# Side-chain swaps in an antibody Fv against ADP-ribose pyrophosphatase

Target, ADP-ribose pyrophosphatase from Pseudomonadota (residues unprefixed): MTLKVEVLERVERYEGFFGLSTFRLRHTLYGGGWSHEISRELFHRGACVAVLPYDPVREEVLLIEQFRIGALGQKEPPWLTEIVAGGIEAGETPEDVAFREAGEEAGLALKTLHRIGSFFTSPGGTGERVTLFIGLVEGPLEGGLHGLAEEGEDIRSFTLSLDAAEQAVASGRVDSMIPAYAIQWLATHRDLFKVPGPMS

Starting Fv (heavy chain H:, light chain L:, each numbered sequentially): VH: QVQLVQSGAEVKKPGASVKVSCKAFGYLFIAILIHWVRQAPGQGLEWVGWIFPYRGKANYAQKFQGRVTMTRDTSISTAYMELSRLRSDDTAVYYCARRRKSYGALGIWGQGTMVTVSS VL: DIQMTQSPSSVSASVGDRVTIACRASESIRNRLNWYQQRPGKAPQLLIYAKIIRPSGVPSRFSGSGSGTDFTLTINSLQPEDFATYYCQQTKSAHFTFGGGTKLEIK

Computed backbone of the complex, before any changes:
């Protein structure tokens, strides 16, 4: 079986902050042959980075809260509990973004990064990928208010124990996929970051 | 409030070096790239490079490779641009600017530092 | 490097006029196009970013439009304070480039 796609037409429908295209295409079928012509919409977004700050001594993480347009119109107010995140700009590596976003959104100077992976967010409609890190800190995490006021950002940070963060995922308090996955990944891999006991 | 304050005007002879400073106020200095842009008298804007203050990483325009060095002192929230082996065509106003978080636009500019290279 | 070409190089107009300024990139830069205003003797100021977005404090008479290689800055109802030089800039590549500038003179 050969997996192939034939793009017949691509039309740019909107190009503003984001882009939207429609495609006419065919693809091969698992049972053989080709599909009929189908139409698909593709939403263009840039690549992103997310980082979960972690204090391995205290086993605490830092989360953020901010307004999210995608949550507008839900029962709950559209302020989501998430992890530090931001878009990649020209000339930046994913690591550069992780370090600067932790500073911008949480006031943190991360010491080191552990890369978890790169993931599609919603491939049925967008090619967006997020590169995900655990960001290790030395010393205690502390919550606060952050964000670049001149850009309209207003971000609150706070700390939870890793166990409490895992419960926040289980209860649905954390209901964005990337934050939820980062917390659960860390909870199941916490031994990778264990700090040796006191030296005597 | 966010602002960038640059060092004063400089007059240099050809072959010398100049080091311009850019002190940041009102935000977390280490978190955001600082760009340098120059403008010769009566001319347009020319990008020189950027520095990421947190780790000291810098990226320079090809034209300035080998002659420009960008550094910072995080303890005093100050970025520096040093240009060596000065020529008369390096006479320009040198600006520092802080980029926006997204899209790379330069949202906050210093007042500029005039560097004059003459014999 | 991505070349940015502005036109016209200068324009004279009266208060209240509508003025358009063009910028063309040598390759597609999607929405990575910014506009700056520089008044005489002053540092440049960000006017439009991401092709269409006005930062806080920029009057609504300024607007951006265009597509991947061809972009326009429009000033509706020109005011005396709009006398300045306007620059486009791409940030698609790591090596930023500016257009040559358009000098706007008010009659």
């Amino acid at each position: 079986m050969t997996l192939k796609v034939e793009v017949l037409e691509r039309v740019e429908r909107y190009e503003g902050f984001f882009g939207l295209s429609t495609f006419r295409l065919r693809h091969t079928l698992y049972g053989g042959g080709w599909s009929h012509e189908i139409s698909r919409e593709l939403f263009h977004r840039g690549a992103c980075v997310a980082v979960l700050p972690y204090d391995p001594v205290r086993e605490e993480v830092l989360l953020i809260e901010q307004f999210r347009i995608g949550a507008l119109g839900q029962k709950e107010p559209p302020w989501l509990t998430e992890i530090v995140a931001g878009g990649i700009e020209a000339g930046e590596t994913p690591e550069d973004v992780a370090f600067r976003e932790a500073g911008e959104e949480a006031g943190l100077a991360l010491k080191t990064l552990h890369r978890i992976g790169s993931f599609f967010t919603s491939p049925g409609g967008t090619g967006e990928r997020v590169t995900l890190f655990i960001g290790l800190v030395e010393g205690p995490l502390e919550g606060g208010l952050h964000g670049l006021a001149e850009e309209g950002e207003d971000i609150r940070s706070f700390t939870l124990s890793l166990d409490a963060a895992e419960q926040a995922v289980a209860s649905g308090r954390v209901d964005s996929m990337i934050p939820a996955y980062a917390i659960q990944w860390l909870a199941t891999h916490r031994d990778l970051f264990k700090v040796p006991g006191p030296m005597s | 409030q966010v602002q960038l304050v640059q060092s004063g005007a400089e007059v240099k002879k050809p072959g010398a070096s100049v080091k311009v400073s850019c002190k940041a106020f009102g935000y977390l200095f280490i978190a955001i790239l600082i760009h340098w842009v120059r403008q010769a008298p009566g001319q347009g804007l020319e990008w020189v490079g950027w520095i990421f203050p947190y780790r000291g990483k810098a990226n320079y325009a090809q034209k300035f490779q080998g002659r420009v060095t960008m550094t910072r002192d995080t303890s005093i929230s100050t970025a520096y641009m040093e240009l060596s082996r000065l020529r008369s065509d390096d006479t320009a106003v040198y600006y520092c600017a802080r980029r926006r978080k997204s899209y790379g636009a330069l949202g906050i500019w210093g007042q500029g530092t005039m560097v004059t290279v003459s014999s | 490097d991505i070349q940015m070409t502005q036109s016209p190089s200068s324009v004279s107009a009266s208060v209240g006029d509508r003025v358009t300024i063009a910028c063309r990139a040598s390759e597609s830069i999607r929405n990575r196009l910014n506009w700056y205003q520089q008044r005489p003797g002053k540092a440049p100021q960000l006017l439009i970013y991401a092709k269409i977005i006005r930062p806080s404090g920029v009057p609504s008479r300024f607007s951006g439009s265009g597509s991947g290689t061809d972009f326009t800055l429009t000033i509706n109802s020109l005011q005396p304070e709009d006398f300045a030089t306007y620059y486009c800039q791409q940030t698609k590549s790591a090596h930023f480039t500016f257009g040559g500038g358009t000098k706007l003179e008010i009659k």

All structures and binding effects here are computed, and none has been measured.

## Variant 1: H:Lys101→Arg + H:Tyr103→Phe

Binding by the H:Lys101→Arg + H:Tyr103→Phe variant is predicted to resemble that of the start. H:Lys101 in CDR-H3 already forms salt bridges with Glu101, Glu105 and Glu153, and arginine adds Glu104 without evident benefit. Phenylalanine keeps tyrosine's contact with Phe17 and its backbone hydrogen bond to Glu89. Neither swap is kept.

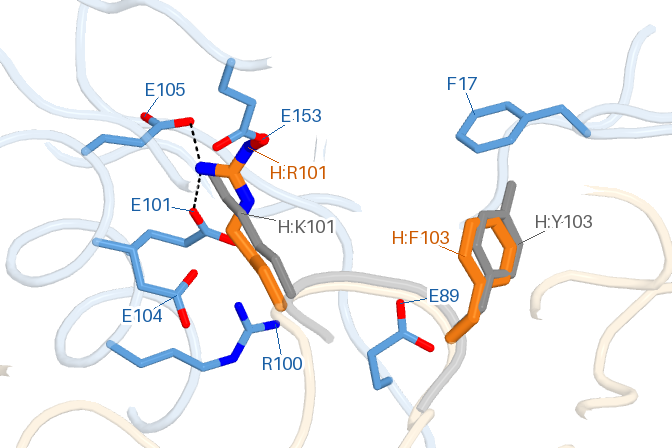
H:Lys101→Arg + H:Tyr103→Phe near Phe17, Glu101 and Glu153, with old side chains gray, new ones orange and target residues blue. The close-ups each come from a single predicted structure, whose polar contacts are dashed; only those that persist from model to model count as bonds in the text.

## Variant 2: H:Leu28→Met

After H:Leu28→Met, predicted affinity is level with the start. Leucine in CDR-H1 rests on Gly103 in a target helix, while the longer methionine also reaches Gly107, Leu108 and Ala109 in the following loop. Wider contact alone brings no clear gain, so leucine stays.

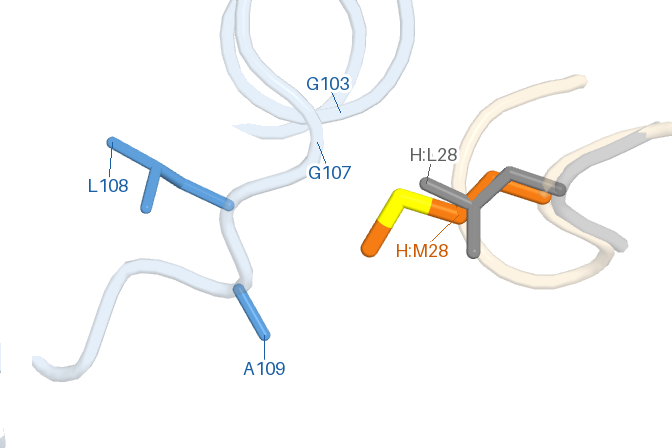
H:Leu28→Met with Gly103, Gly107, Leu108 and Ala109.

## Variant 3: L:Arg30→Ser

For L:Arg30→Ser, the binding prediction is flat. This CDR-L1 arginine lies against His44 but near the like-charged Arg10, whereas serine only grazes Glu15. Lost packing and relieved repulsion may cancel, or the position may matter little. The start stands.

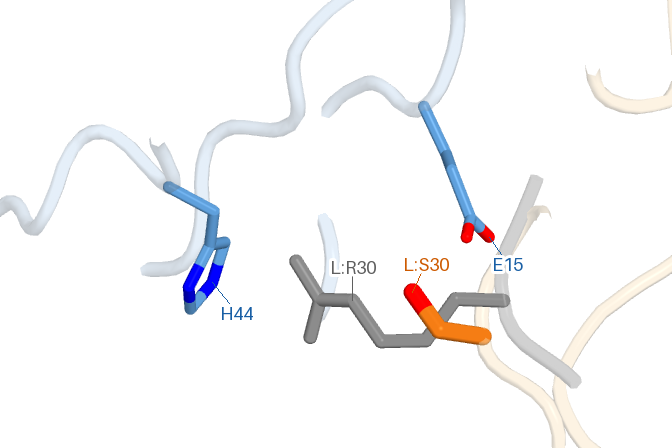
L:Arg30→Ser with Glu15 and His44.

## Variant 4: H:Ala31→Asn + L:Arg30→Gln

Modelled binding with H:Ala31→Asn + L:Arg30→Gln trails the start, and both swaps are dropped. H:Ala31 sits against Gly103 and Glu104, where asparagine may be too bulky. The complex cannot be modelled reliably, though, so neither swap can be singled out.

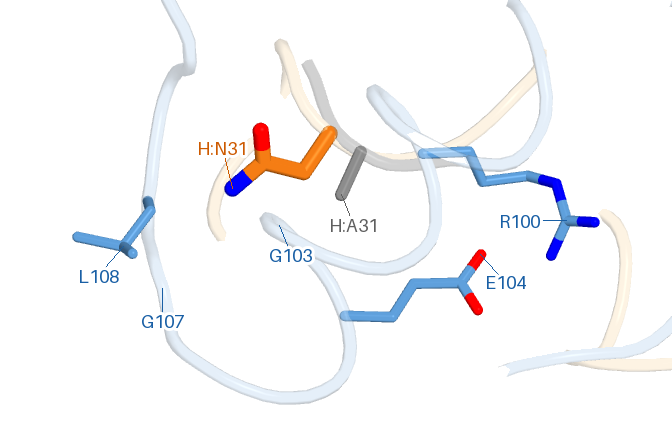
H:Ala31→Asn with Arg100, Gly103 and Glu104.

## Variant 5: H:Gly104→Asn

After H:Gly104→Asn, affinity is expected to match the start. This CDR-H3 glycine only brushes Glu89, and asparagine's amide gains a hydrogen bond to the Ala90 backbone. The cost of desolvating the amide may offset that bond. Glycine stays.

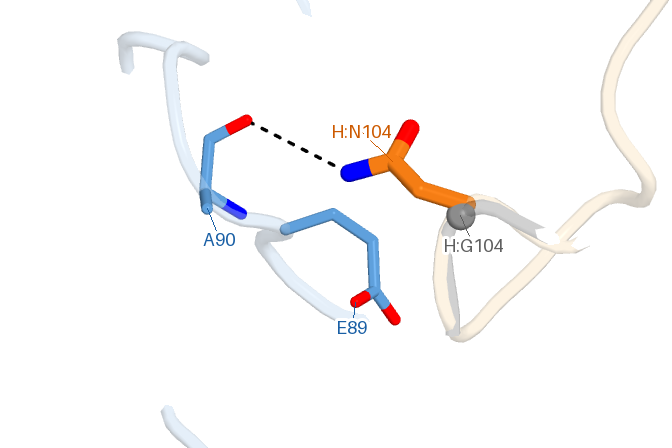
H:Gly104→Asn with Glu89 and Ala90.

## Variant 6: H:Ala31→Asp + L:Thr91→Ile

H:Ala31→Asp + L:Thr91→Ile sends predicted binding far below the start. No dependable structure emerges. Aspartate could be repelled by Glu104, which alanine contacts, but enlarging L:Thr91, originally just touching Ala90, could also hurt. Both are discarded.

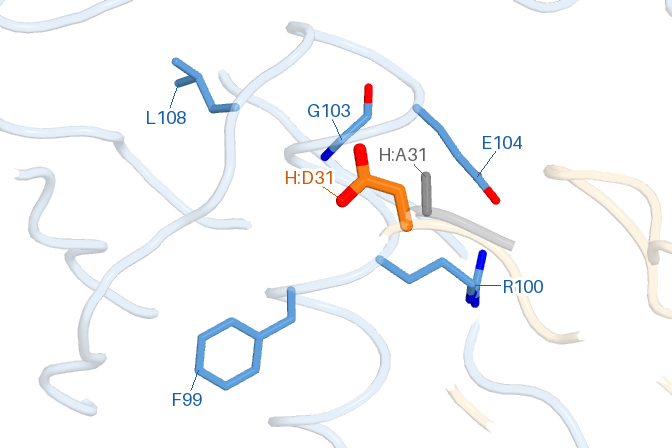
H:Ala31→Asp with Arg100, Gly103 and Glu104.

## Variant 7: H:Arg99→Asp + L:Arg30→Lys

Binding with H:Arg99→Asp + L:Arg30→Lys is predicted to fall far behind the start, so neither is kept. Although H:Arg99 lies near the target's Arg100, it contacts Glu89 and pairs with Glu92. The new binding geometry is uncertain, but placing an acid beside those glutamates is a likelier cause than the conservative light-chain swap.

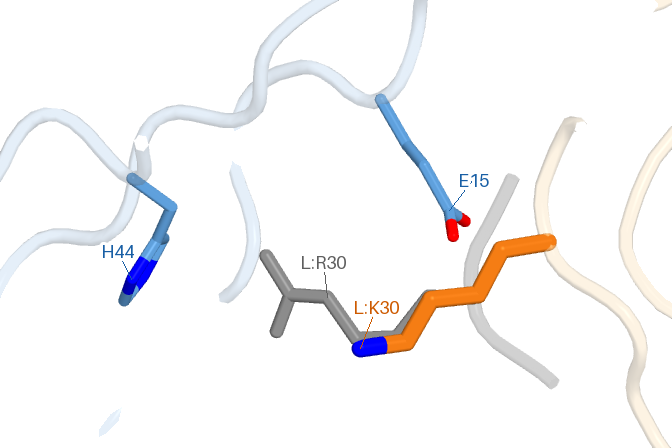
L:Arg30→Lys with Glu15 and His44.

## Variant 8: H:Ala31→Ser + H:Tyr103→Ile

After H:Ala31→Ser + H:Tyr103→Ile, computed affinity is about that of the start. Serine is small enough to fit against Gly103 and Glu104. Isoleucine still meets Phe17, and the bond to Glu89 survives, as suits a backbone interaction. Neither is adopted.

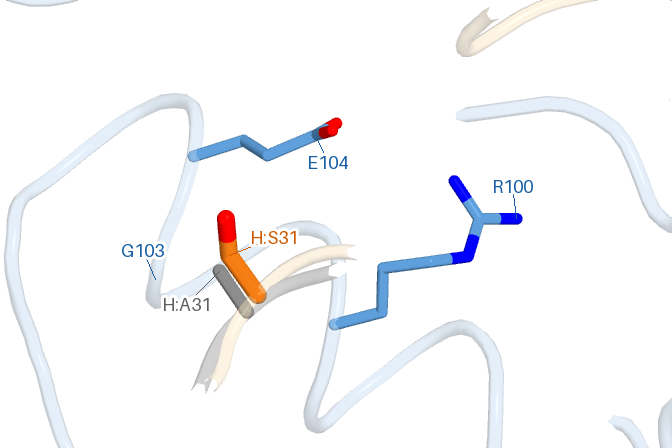
H:Ala31→Ser with Arg100, Gly103 and Glu104.

## Variant 9: H:Leu28→Met + H:Ser102→Tyr

H:Leu28→Met + H:Ser102→Tyr moves predicted binding upward, giving a new best design so far. H:Ser102 hardly reaches Glu89 and Glu151, whereas tyrosine lays its ring against Phe17 and Glu151 and hydrogen-bonds to Glu153. Methionine adds Gly107, and H:Lys101 shifts its packing from Glu101 and Glu104 to Glu151. Since methionine alone is neutral in variant 2, tyrosine probably drives the gain, though the two may cooperate. Both carry forward.

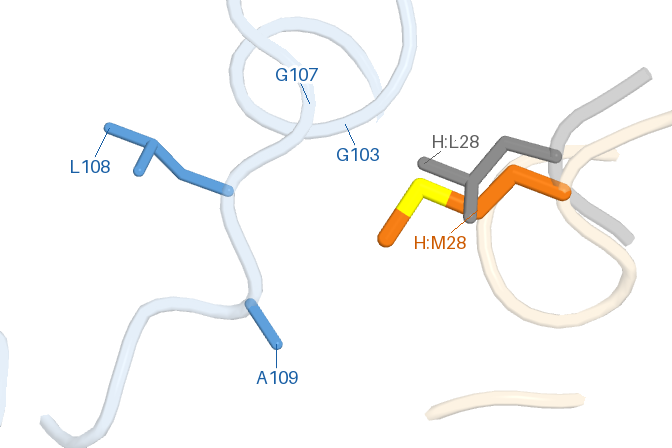
H:Leu28→Met with Gly103, Gly107, Leu108 and Ala109.

## Variant 10: H:Lys57→His + H:Lys101→Tyr

Predicted binding with H:Lys57→His + H:Lys101→Tyr trails the best design so far. Histidine in CDR-H2 gives up the salt bridge to Asp96. Tyrosine leans on Glu150 and Glu151 but cannot replace lysine's bridges to Glu101, Glu105 and Glu153. Removing positive charge from this acidic surface plausibly explains the loss, and both lysines stay.

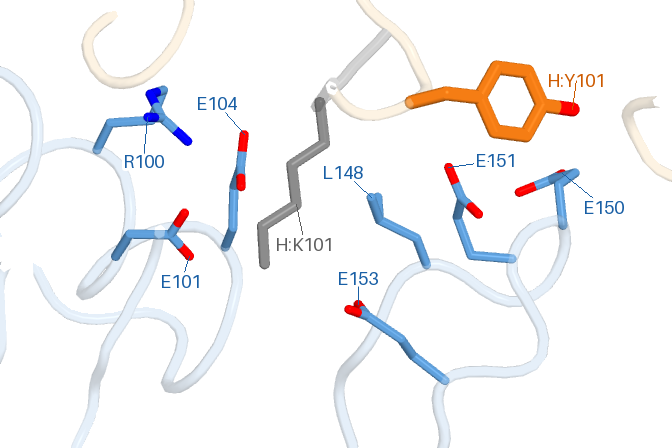
H:Lys101→Tyr with Glu101, Glu150, Glu151 and Glu153.

## Variant 11: H:Tyr103→Phe

After H:Tyr103→Phe, the binder is expected to gain affinity over the best design so far, and the swap is kept. Removing the hydroxyl leaves the Phe17 packing and Glu89 backbone bond unchanged, so the contacts do not explain the gain. The same swap belongs to a neutral pair in variant 1, where its neighbours are H:Arg101 and H:Ser102, so context may matter.

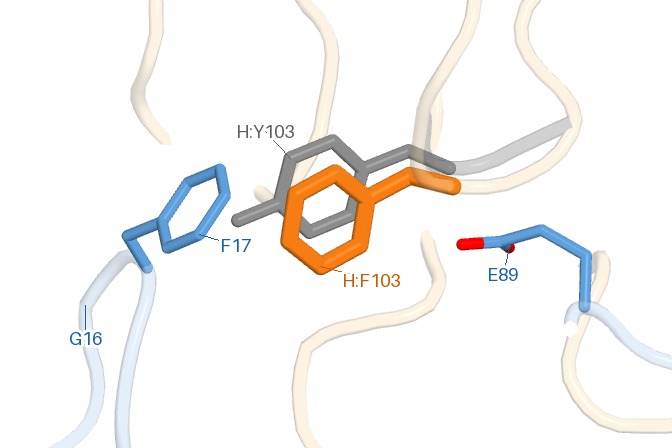
H:Tyr103→Phe with Gly16, Phe17 and Glu89.

## Variant 12: H:Leu33→Tyr + H:Leu106→Ile

With H:Leu33→Tyr + H:Leu106→Ile, predicted binding rises above the best design so far. H:Leu33 only skims Glu92 and Arg100, while the longer tyrosine presses against both and hydrogen-bonds to Glu92. Nearby, H:Arg55 gains a salt bridge to Asp96 and H:Lys57 a bond to the Gly91 backbone. Neither residue at H:106 holds a lasting target contact, making tyrosine the likelier contributor, although an indirect effect of isoleucine is possible. Both carry forward.

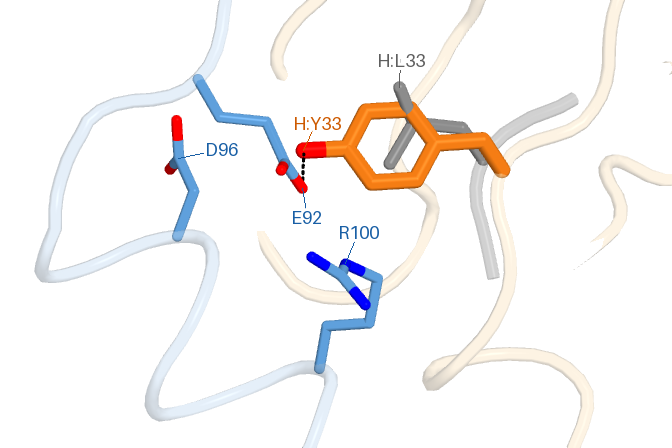
H:Leu33→Tyr with Glu92, Asp96 and Arg100.

## Variant 13: H:Tyr54→Trp + L:Lys92→Tyr

Modelled binding with H:Tyr54→Trp + L:Lys92→Tyr resembles that of the best design so far. Tryptophan reproduces tyrosine's contacts with Phe99, Ala109 and the Leu110 backbone, and L:92 stays at the fringe of Ala90. H:Lys101 gains a bridge to Glu104 while H:Arg55 loses its bridge to Asp96, perhaps an even trade. Neither swap is kept.

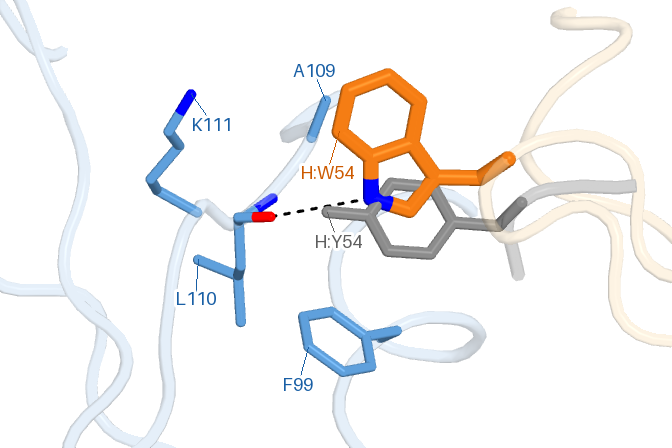
H:Tyr54→Trp with Phe99, Ala109 and Leu110.

## Variant 14: H:Met28→Ile + L:Asn31→Asp

After H:Met28→Ile + L:Asn31→Asp, predicted affinity drops far below the best design so far. Isoleucine loses the reach to Ala109. Aspartate shifts from Glu15 and Gly16 to Gly16 and Phe17, and the backbone bonds from H:Phe103 and H:Gly104 to Glu89 disappear. An added acid near Glu15 may unsettle this region, but the swaps are not tested separately. Both are dropped.

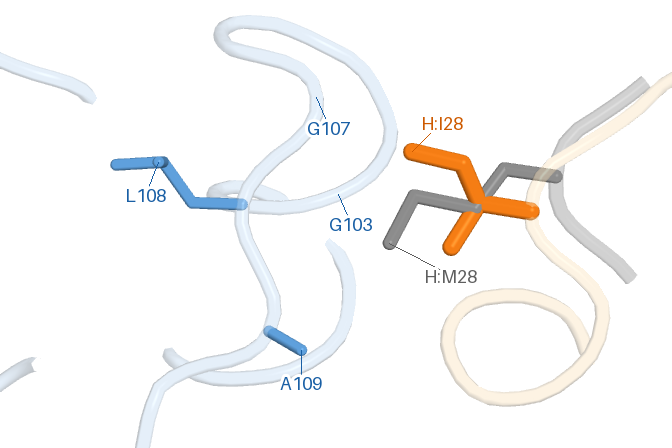
H:Met28→Ile with Gly103, Gly107 and Ala109.

## Variant 15: H:Ala31→Thr + H:Lys57→Gln

For H:Ala31→Thr + H:Lys57→Gln, the binding prediction points downward from the best design so far. Threonine still touches Gly103. Glutamine replaces the Asp96 salt bridge with a hydrogen bond and loses the bond to Gly91. Together with variant 10, this suggests that charge at H:57 matters, though threonine's branching may also cost something. Neither is retained.

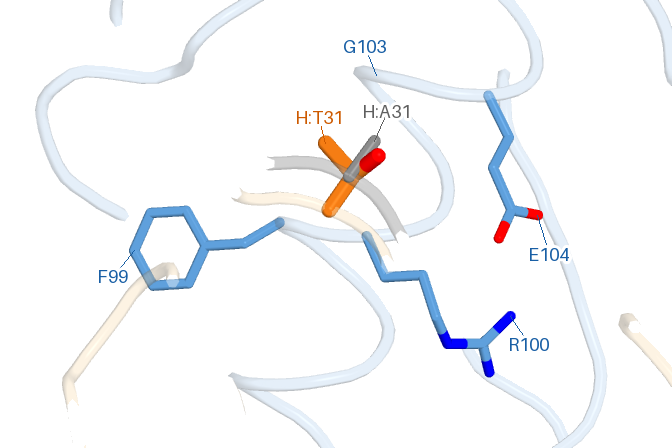
H:Ala31→Thr with Phe99, Gly103 and Glu104.

## Variant 16: H:Tyr54→Trp

Binding with H:Tyr54→Trp alone is predicted to match the best design so far. The larger ring covers the same Phe99 and Ala109, here without the hydrogen bond to Leu110, suggesting that packing matters more than that bond. Tyrosine stays.

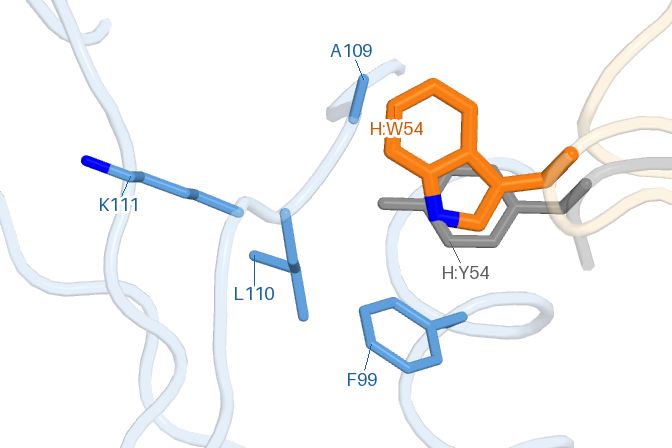
H:Tyr54→Trp with Phe99, Ala109, Leu110 and Lys111.

## The final design and what the predictions favor

The overall best is variant 12, carrying H:Leu28→Met + H:Leu33→Tyr + H:Ser102→Tyr + H:Tyr103→Phe + H:Leu106→Ile. It is predicted to bind far better than the start, with moderate confidence in the modelled interface.

Final sequence: VH: QVQLVQSGAEVKKPGASVKVSCKAFGYMFIAIYIHWVRQAPGQGLEWVGWIFPYRGKANYAQKFQGRVTMTRDTSISTAYMELSRLRSDDTAVYYCARRRKYFGAIGIWGQGTMVTVSS VL: DIQMTQSPSSVSASVGDRVTIACRASESIRNRLNWYQQRPGKAPQLLIYAKIIRPSGVPSRFSGSGSGTDFTLTINSLQPEDFATYYCQQTKSAHFTFGGGTKLEIK

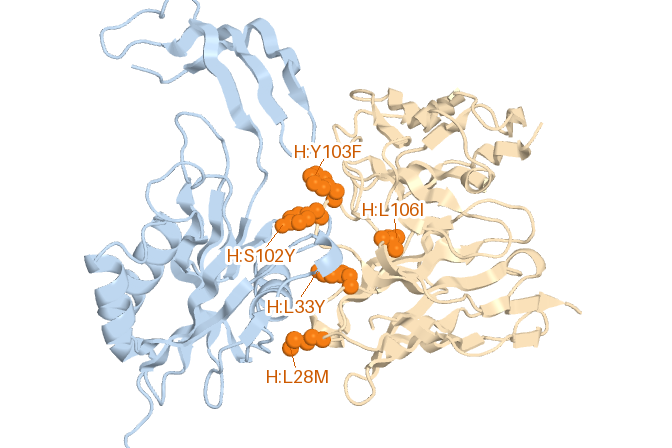
The final complex, with the target pale blue, the binder pale orange and side chains that differ from the start as orange spheres.

The predictions favor a positively charged binder for this acidic site. H:Lys101 pairs with Glu101, Glu105 and Glu153, and arginine appears tolerated there. H:Arg55 and H:Lys57 meet Asp96, while H:Arg98, H:Arg99, H:Arg100 and L:Arg32 engage Glu150, Glu92, Glu151 and Glu89 respectively.

Around those charges, they favor aromatics that turn marginal contacts into close ones: tyrosines at H:33 and H:102 that both pack and hydrogen-bond. Phenylalanine is preferred to tyrosine at H:103 against Phe17, and rings at H:52 and H:54 cover Phe99. Extra bulk at H:54 brings no predicted gain.

The losses all come from paired swaps, so their lessons are tentative: keep H:31 as small as alanine or serine, keep the positive charges at H:57, H:99 and H:101, and avoid acids at H:31, H:99 and L:31.